The target is the regulatory chain of aspartate carbamoyltransferase from a bacterium of the candidate phyla, part of an enzyme that acts early in pyrimidine synthesis.

Target sequence: MSESLQKNKLLVTAIKDGTVIDHITAAHALKIIRLLNLADHNKRVTVGLNLPSKTMGLKDLIKVEGRELTEEEIKRVAILAPEATINIIKNYQIAKKFHAEIPDVIEYVVVCPNPICITNNENMDSKFIVKKEKNNIKLKCWYCEKTFPQEEIRDYKNN

The site centres on a target strand running from Val45 to Leu49. Around it lie a helical surface bearing Leu30, Ile33 and Arg34, a loop from Ala39 to Arg44, and a segment near the amino terminus that includes Leu10 and Leu11. The binder is an 89-residue minibinder.

Starting design: QIFRFSPKFRIFRLSDRGFIIIFNGKDIFAEYDDDDELEFESDVKFSLDEVLDLLEELSKELKFFAFLVVFELKDGNNYYLKVSARRRQ

The binder's sixth strand pairs with the target strand, while its first helix rests against the helical surface. Each mutant is made from, and compared with, the best design so far, called the incumbent. All structures and outcomes here are predictions from a model, and none has been checked by experiment.

Problem: What happens when the binder's seventh strand takes two substitutions, Ala85 to Glu and Arg86 to Lys?

Solution: The mutant scores far below the starting design, and the model can no longer place it reliably on the target. Neither original residue has a lasting contact with the target, so the contacts do not explain the loss. The added negative charge might disturb the binder's own structure, but that is conjecture. The starting design remains the incumbent.

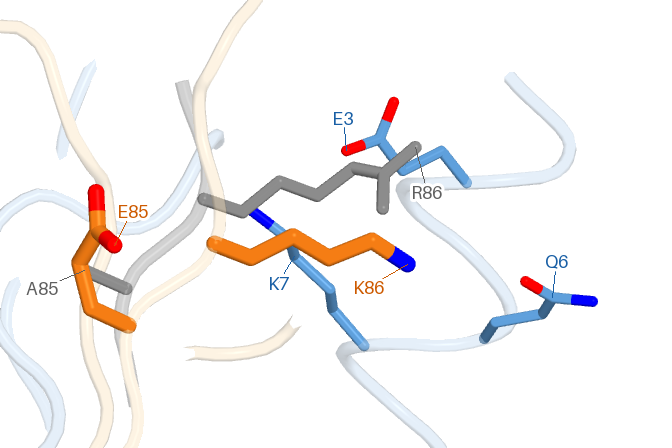
Binder substitutions Ala85 to Glu and Arg86 to Lys with target Glu3, Gln6 and Lys7; in the close-ups, old side chains are gray, new ones orange and target residues blue. The close-ups each come from a single predicted structure, whose polar contacts are dashed; the description keeps to bonds found in a majority of the models.

Problem: How does the binder respond to Leu68 to Thr in the sixth strand, together with Arg86 to His?

Solution: The pair is predicted to be tolerated, with no clear gain. Leu68 lies against target Leu10, Leu11 and Thr46, whereas the smaller, more polar threonine keeps only Leu11. His86 grazes target Asn8, and binder Leu73 loses its contact with target His41. A full leucine side chain seems dispensable at position 68. Neither substitution is kept.

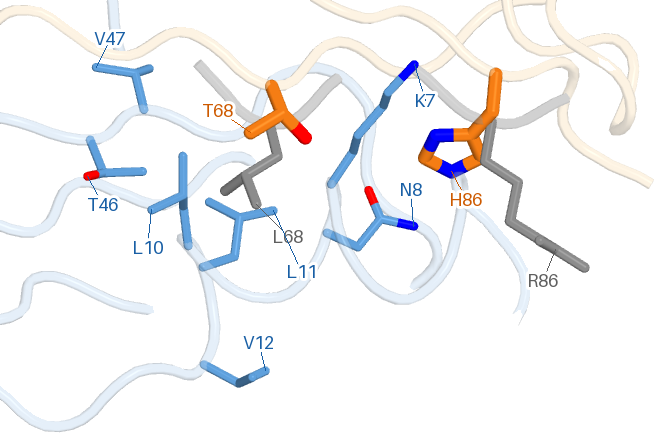
Leu68 to Thr and Arg86 to His, shown with target Asn8, Leu10, Leu11 and Thr46.

Problem: What follows from Val70 to Ala in the sixth strand and Ser84 to Arg in the seventh?

Solution: The modelled interface improves, and this mutant becomes the incumbent. Val70 presses against target Arg44 and Thr46, while alanine only brushes those residues, Leu10 and Val45. Ser84 just reaches target Lys9 and Leu10, but the long arginine settles against Leu10. The binder shifts on the target, and its Leu68 leaves target Thr46. Less bulk at 70 may let the strands sit more comfortably, or Arg84 may usefully cover a hydrophobic residue; the credit cannot be divided.

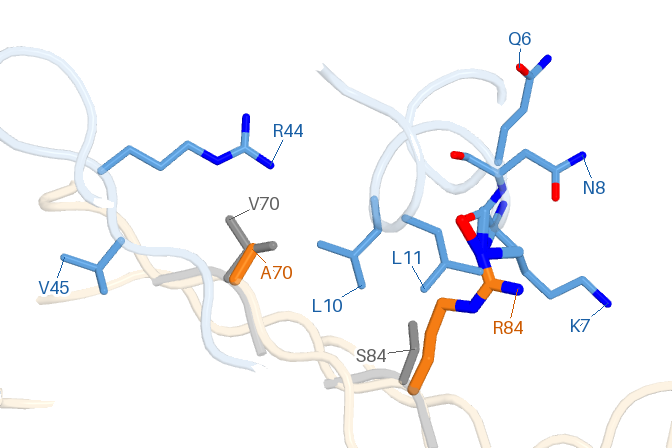
Val70 to Ala and Ser84 to Arg, shown with target Leu10, Arg44 and Val45.

Problem: Two aromatic residues come in, Asp49 to Tyr in the first helix and Leu73 to Phe in the sixth strand. How does the mutant fare?

Solution: Computed binding goes down sharply. Binder Asp49, salt-bridged to target Arg34 in the starting design, only skims it in the incumbent, and tyrosine does the same. Position 73 trades target His41 for Asn42, and binder Leu68 regains target Thr46. These modest changes hardly account for the drop. Losing a negative charge near Arg34 or placing a ring against a polar loop could each contribute. The incumbent stands.

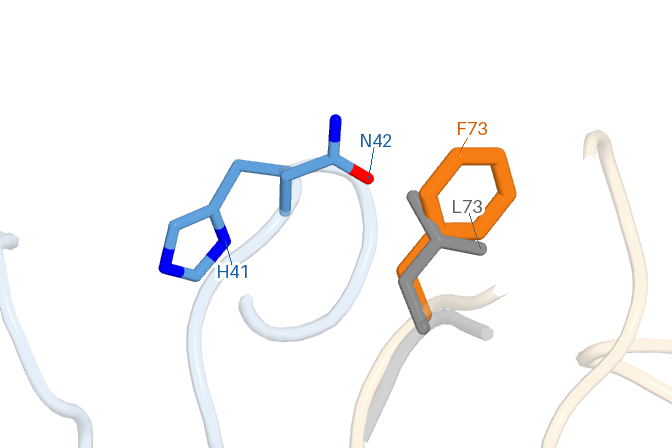
Leu73 to Phe, shown with target His41 and Asn42.

Problem: What is the effect of Leu52 to Met in the first helix, combined with Val69 to Asp in the sixth strand?

Solution: The modelled interaction gets much weaker, and the mutant is set aside. Methionine keeps the leucine's contacts with target Ile33 and Arg34 and adds Leu30. Val69 makes a backbone hydrogen bond to target Val47, but Asp69 loses it and leans on Thr46 instead. Binder Phe71 also loses its backbone bond to target Val45 and its contact with Ala39. Aspartate generally suits strands poorly, so it is the likelier cause of this unzipping, though it is not tested alone.

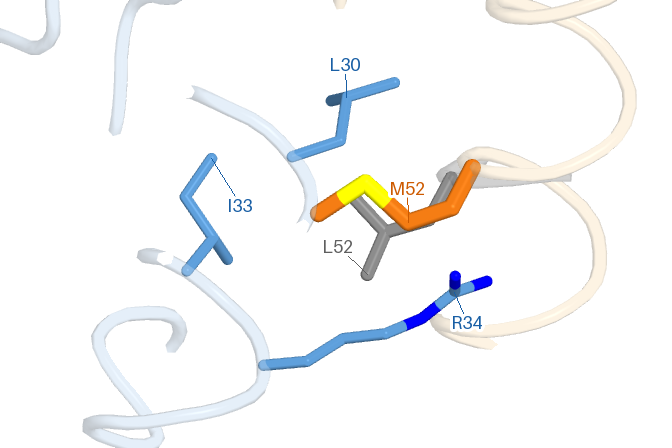
Leu52 to Met, shown with target Leu30, Ile33 and Arg34.

Problem: What does Leu55 to Trp, in the first helix, do on its own?

Solution: It is predicted to be severely damaging. Leu55 makes a hydrophobic contact with target Leu30, and with tryptophan there the model finds no dependable arrangement of the complex. Since both side chains are hydrophobic, size or shape is the probable cause: the rigid double ring may not fit where leucine does. Leu55 stays.

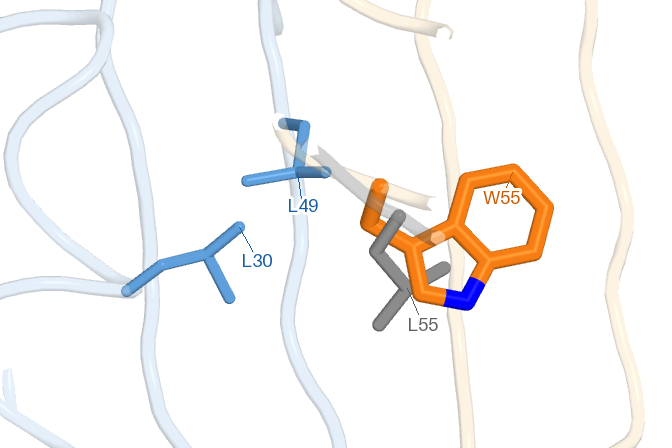
Leu55 to Trp, shown with target Leu30 and Leu49.

Problem: Glu72 to Gln removes a charge from the binder's sixth strand. What is the result?

Solution: The mutant scores about level with the incumbent. Glu72 lies along target Arg44 and forms a salt bridge with it. Glutamine gives up the bridge but, as the binder shifts, hydrogen-bonds to the backbone of target Asn42 and nestles against Asn42, Lys43 and Arg44. The new contacts plausibly make up for the lost charge pair. Glu72 is retained.

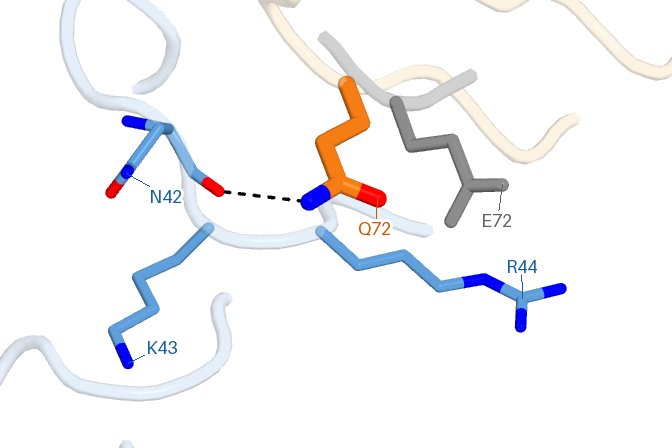
Glu72 to Gln, shown with target Asn42, Lys43 and Arg44.

Problem: How does the complex take Phe71 to Asp, in the same strand?

Solution: The modelled interface deteriorates badly. Phe71 covers target Ala39, Val45 and Val47 and bonds to Val45 backbone to backbone, while aspartate holds no lasting contact. The binder moves, its Ala66 leaving target Leu51 and its Phe67 losing both the backbone bond and the packing with target Leu49. A new salt bridge from binder Glu37 to target Lys7 does not compensate. A charge on this hydrophobic patch apparently unsettles the strand pairing well beyond its own position. The substitution is dropped.

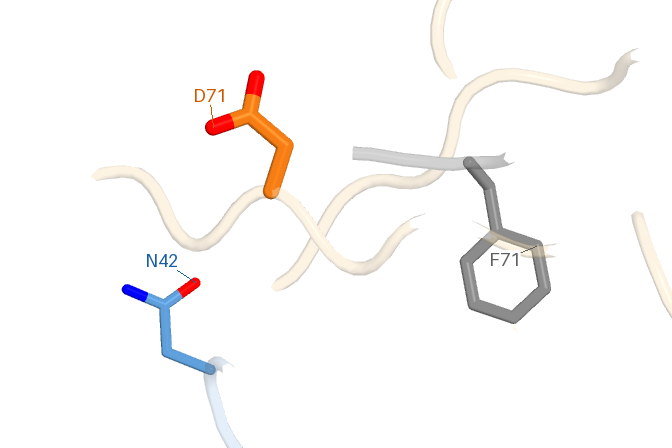
Phe71 to Asp, with the old binder laid onto the new pose and target Asn42 shown.

Problem: And what if the substitution is Phe71 to Ile?

Solution: This is predicted to be advantageous, and the mutant takes over as incumbent. Isoleucine keeps the backbone bond to target Val45 but gives up the ring's packing against Ala39, Val45 and Val47. Binder Tyr79 also loses its hydrogen bond to the backbone of target Ala39. The contacts alone therefore do not explain the gain. One inference is that isoleucine, hydrophobic like phenylalanine but smaller and branched at the beta carbon, supports the strand better than either the ring or aspartate.

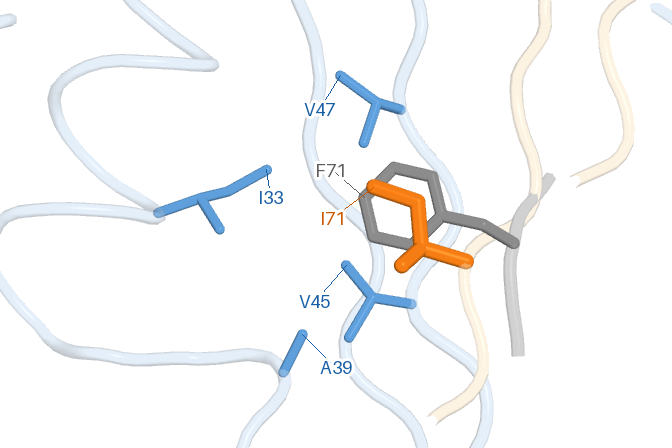
Phe71 to Ile, shown with target Ile33, Ala39, Val45 and Val47.

Problem: What comes of Glu56 to Ser in the first helix, along with Leu73 to Lys?

Solution: Computed binding is essentially unchanged. Position 56 has only a glancing contact with target Leu30, before and after. Leu73 now sits against target Asp40, and lysine preserves that contact while adding a salt bridge. The charges are complementary, but an exposed bridge may be worth little, or the serine may offset it. Neither substitution is carried forward from this mutant.

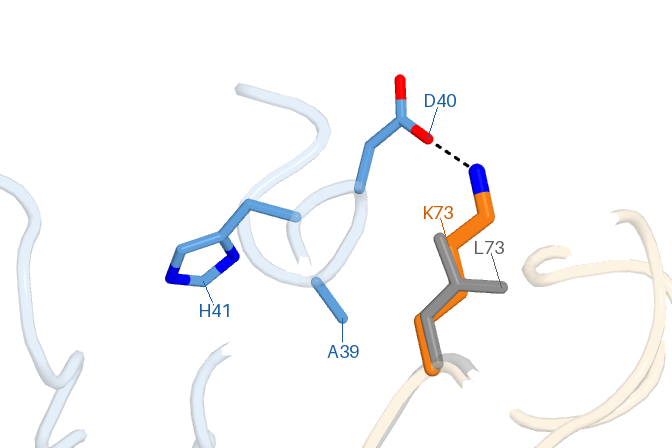
Leu73 to Lys, shown with target Ala39, Asp40 and His41.

Problem: Where does the design stand after Leu52 to Asp in the first helix and Arg86 to Gln in the seventh strand?

Solution: It scores far below the incumbent, which stays in place. Leu52 lies against target Leu30, Ile33 and Arg34. Aspartate keeps Leu30 and forms a salt bridge with Arg34, but loses Ile33. Meanwhile binder Asp53 loses its own bridge to Arg34, and binder Leu48 parts from target Ala39. Gln86 merely brushes target Asn8. The likelier culprit is Asp52, which seems to sacrifice hydrophobic packing for a charge pair that its neighbour already supplies.

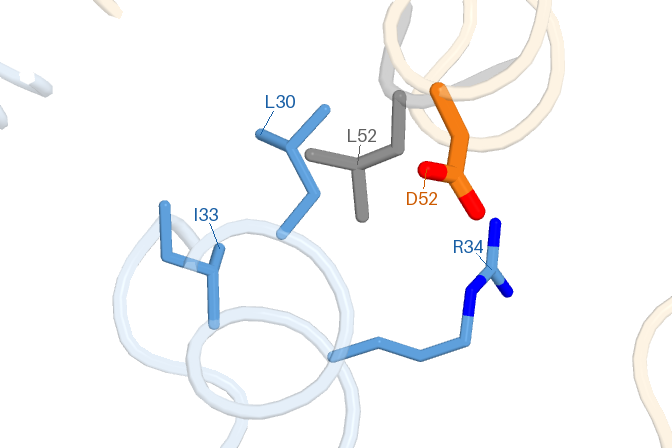
Leu52 to Asp, shown with target Leu30, Ile33 and Arg34.

Problem: How does Leu73 to Lys perform when paired with Leu68 to Ile?

Solution: The modelled interaction is about as strong as before, so the incumbent is kept. Lys73 again forms a salt bridge with target Asp40. In the incumbent, Leu68 only grazes target Val47, and isoleucine spreads similarly light contacts over Thr46, Val47, Gly48 and Leu51. Taken with the earlier threonine, this suggests that position 68 is fairly permissive.

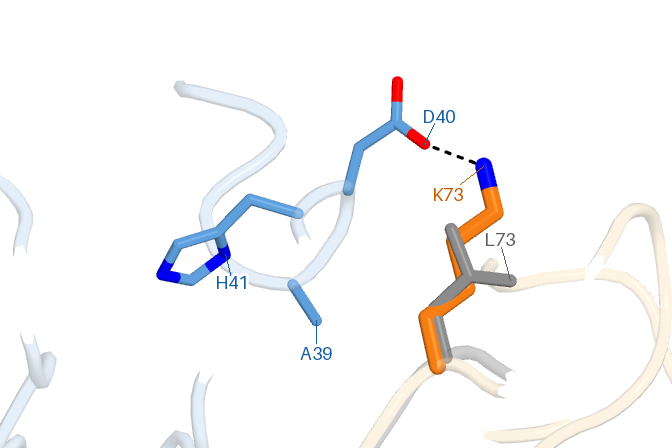
Leu73 to Lys in the mutant that also carries Leu68 to Ile, shown with target Ala39, Asp40 and His41.

Problem: What happens when the sixth strand receives both Phe67 to Lys and Ile71 to Trp?

Solution: The pair is predicted to be highly damaging, leaving no trustworthy model of the complex. In the incumbent, Phe67 packs with target Leu49 and bonds to its backbone, and Ile71 bonds to the backbone of target Val45, so both ends of the pairing are altered at once. Lysine brings charge to a hydrophobic contact, and tryptophan may be too large where isoleucine outdoes phenylalanine. Either could be responsible, and both are discarded.

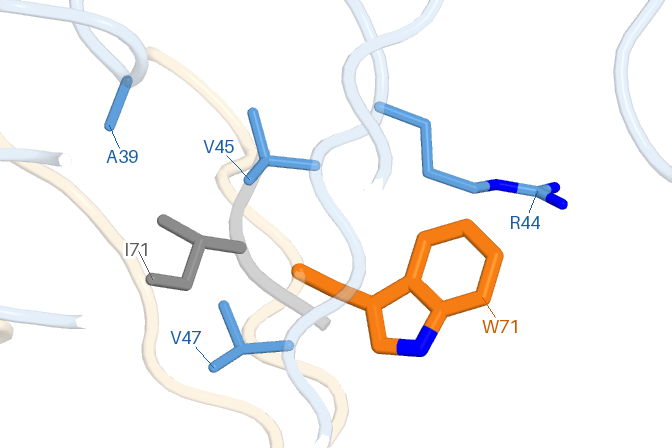
Ile71 to Trp, shown with target Ala39, Arg44, Val45 and Val47.

Problem: What is the outcome of Leu48 to Ile in the first helix, together with Leu73 to Lys?

Solution: Computed binding goes up, and both substitutions enter the incumbent. Ile48 rests on target Ala39, as the leucine does, and Lys73 adds its salt bridge to target Asp40. Because the other mutants carrying Lys73 show no gain, a better fit of isoleucine or some cooperation between the two is plausible. Neither is tested alone, so the gain belongs to the pair.

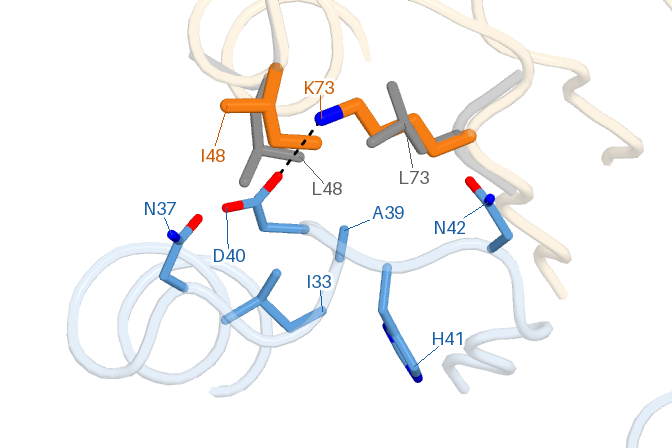
Leu48 to Ile and Leu73 to Lys, shown with target Ile33, Ala39, Asp40 and His41.

Problem: What do Asp49 to Glu and Asp53 to Gln, both in the first helix, do to the interface?

Solution: The modelled interface neither improves nor deteriorates appreciably. Both aspartates form salt bridges with target Arg34 in the incumbent. Glu49 keeps its bridge and also lies along the arginine, while Gln53 loses steady contact. Binder Glu56 steps in, bridging to Arg34 and touching target Leu30. The arginine appears able to swap acidic partners. The incumbent is unchanged.

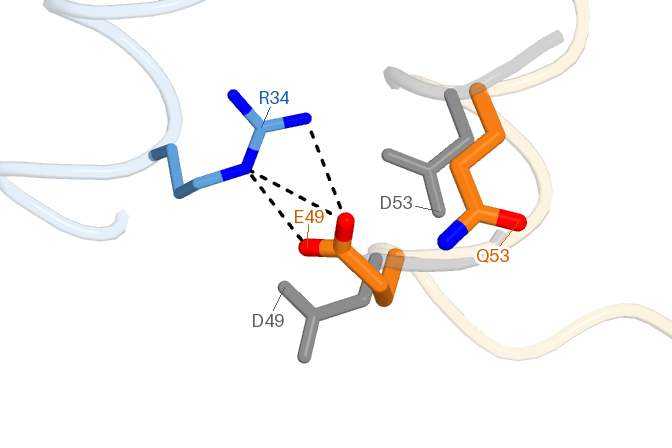
Asp49 to Glu and Asp53 to Gln, shown with target Arg34.

The best design overall carries Leu48 to Ile, Val70 to Ala, Phe71 to Ile, Leu73 to Lys and Ser84 to Arg. It scores far above the starting design, and its interface is predicted with confidence.

Final design: QIFRFSPKFRIFRLSDRGFIIIFNGKDIFAEYDDDDELEFESDVKFSIDEVLDLLEELSKELKFFAFLVAIEKKDGNNYYLKVRARRRQ

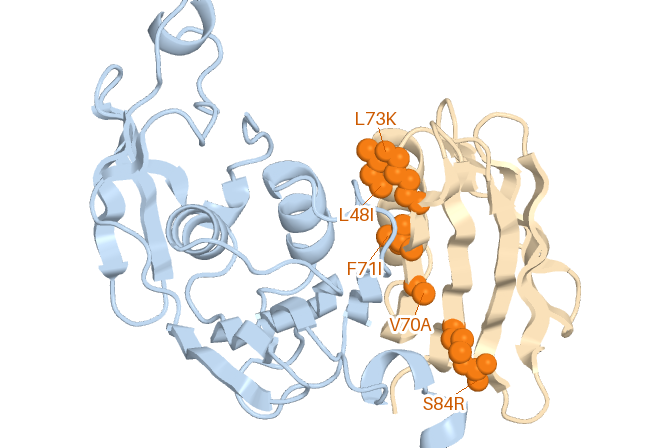
The final complex, with the target pale blue, the binder pale orange and the side chains that differ from the start as orange spheres.

Against this target, the predictions favor intact strand pairing, with the backbones of binder Phe67, Val69 and Ile71 bonded to target Leu49, Val47 and Val45. These positions appear to want hydrophobic, strand-forming side chains, with isoleucine preferred to phenylalanine at 71. Alanine at 70 is favored in company with arginine at 84, and position 68 allows some variety.

On the binder's helix, the predictions favor medium-sized aliphatic residues: Ile48 against target Ala39, Leu52 against Ile33 and Arg34, and Leu55 against Leu30. Complementary charges suit the rim, with acids at 49 and 53 (or 56) for target Arg34, glutamate or glutamine at 72 for Arg44, and lysine at 73 for Asp40, although no single salt bridge is shown to be decisive.

The clearest things to avoid are aspartate at 71 and tryptophan at 55. Paired substitutions also cast suspicion on charges at 52, 67 and 69, on tryptophan at 71, on aromatic rings at 49 and 73, and on Glu85 with Lys86, despite their lying outside the contact surface.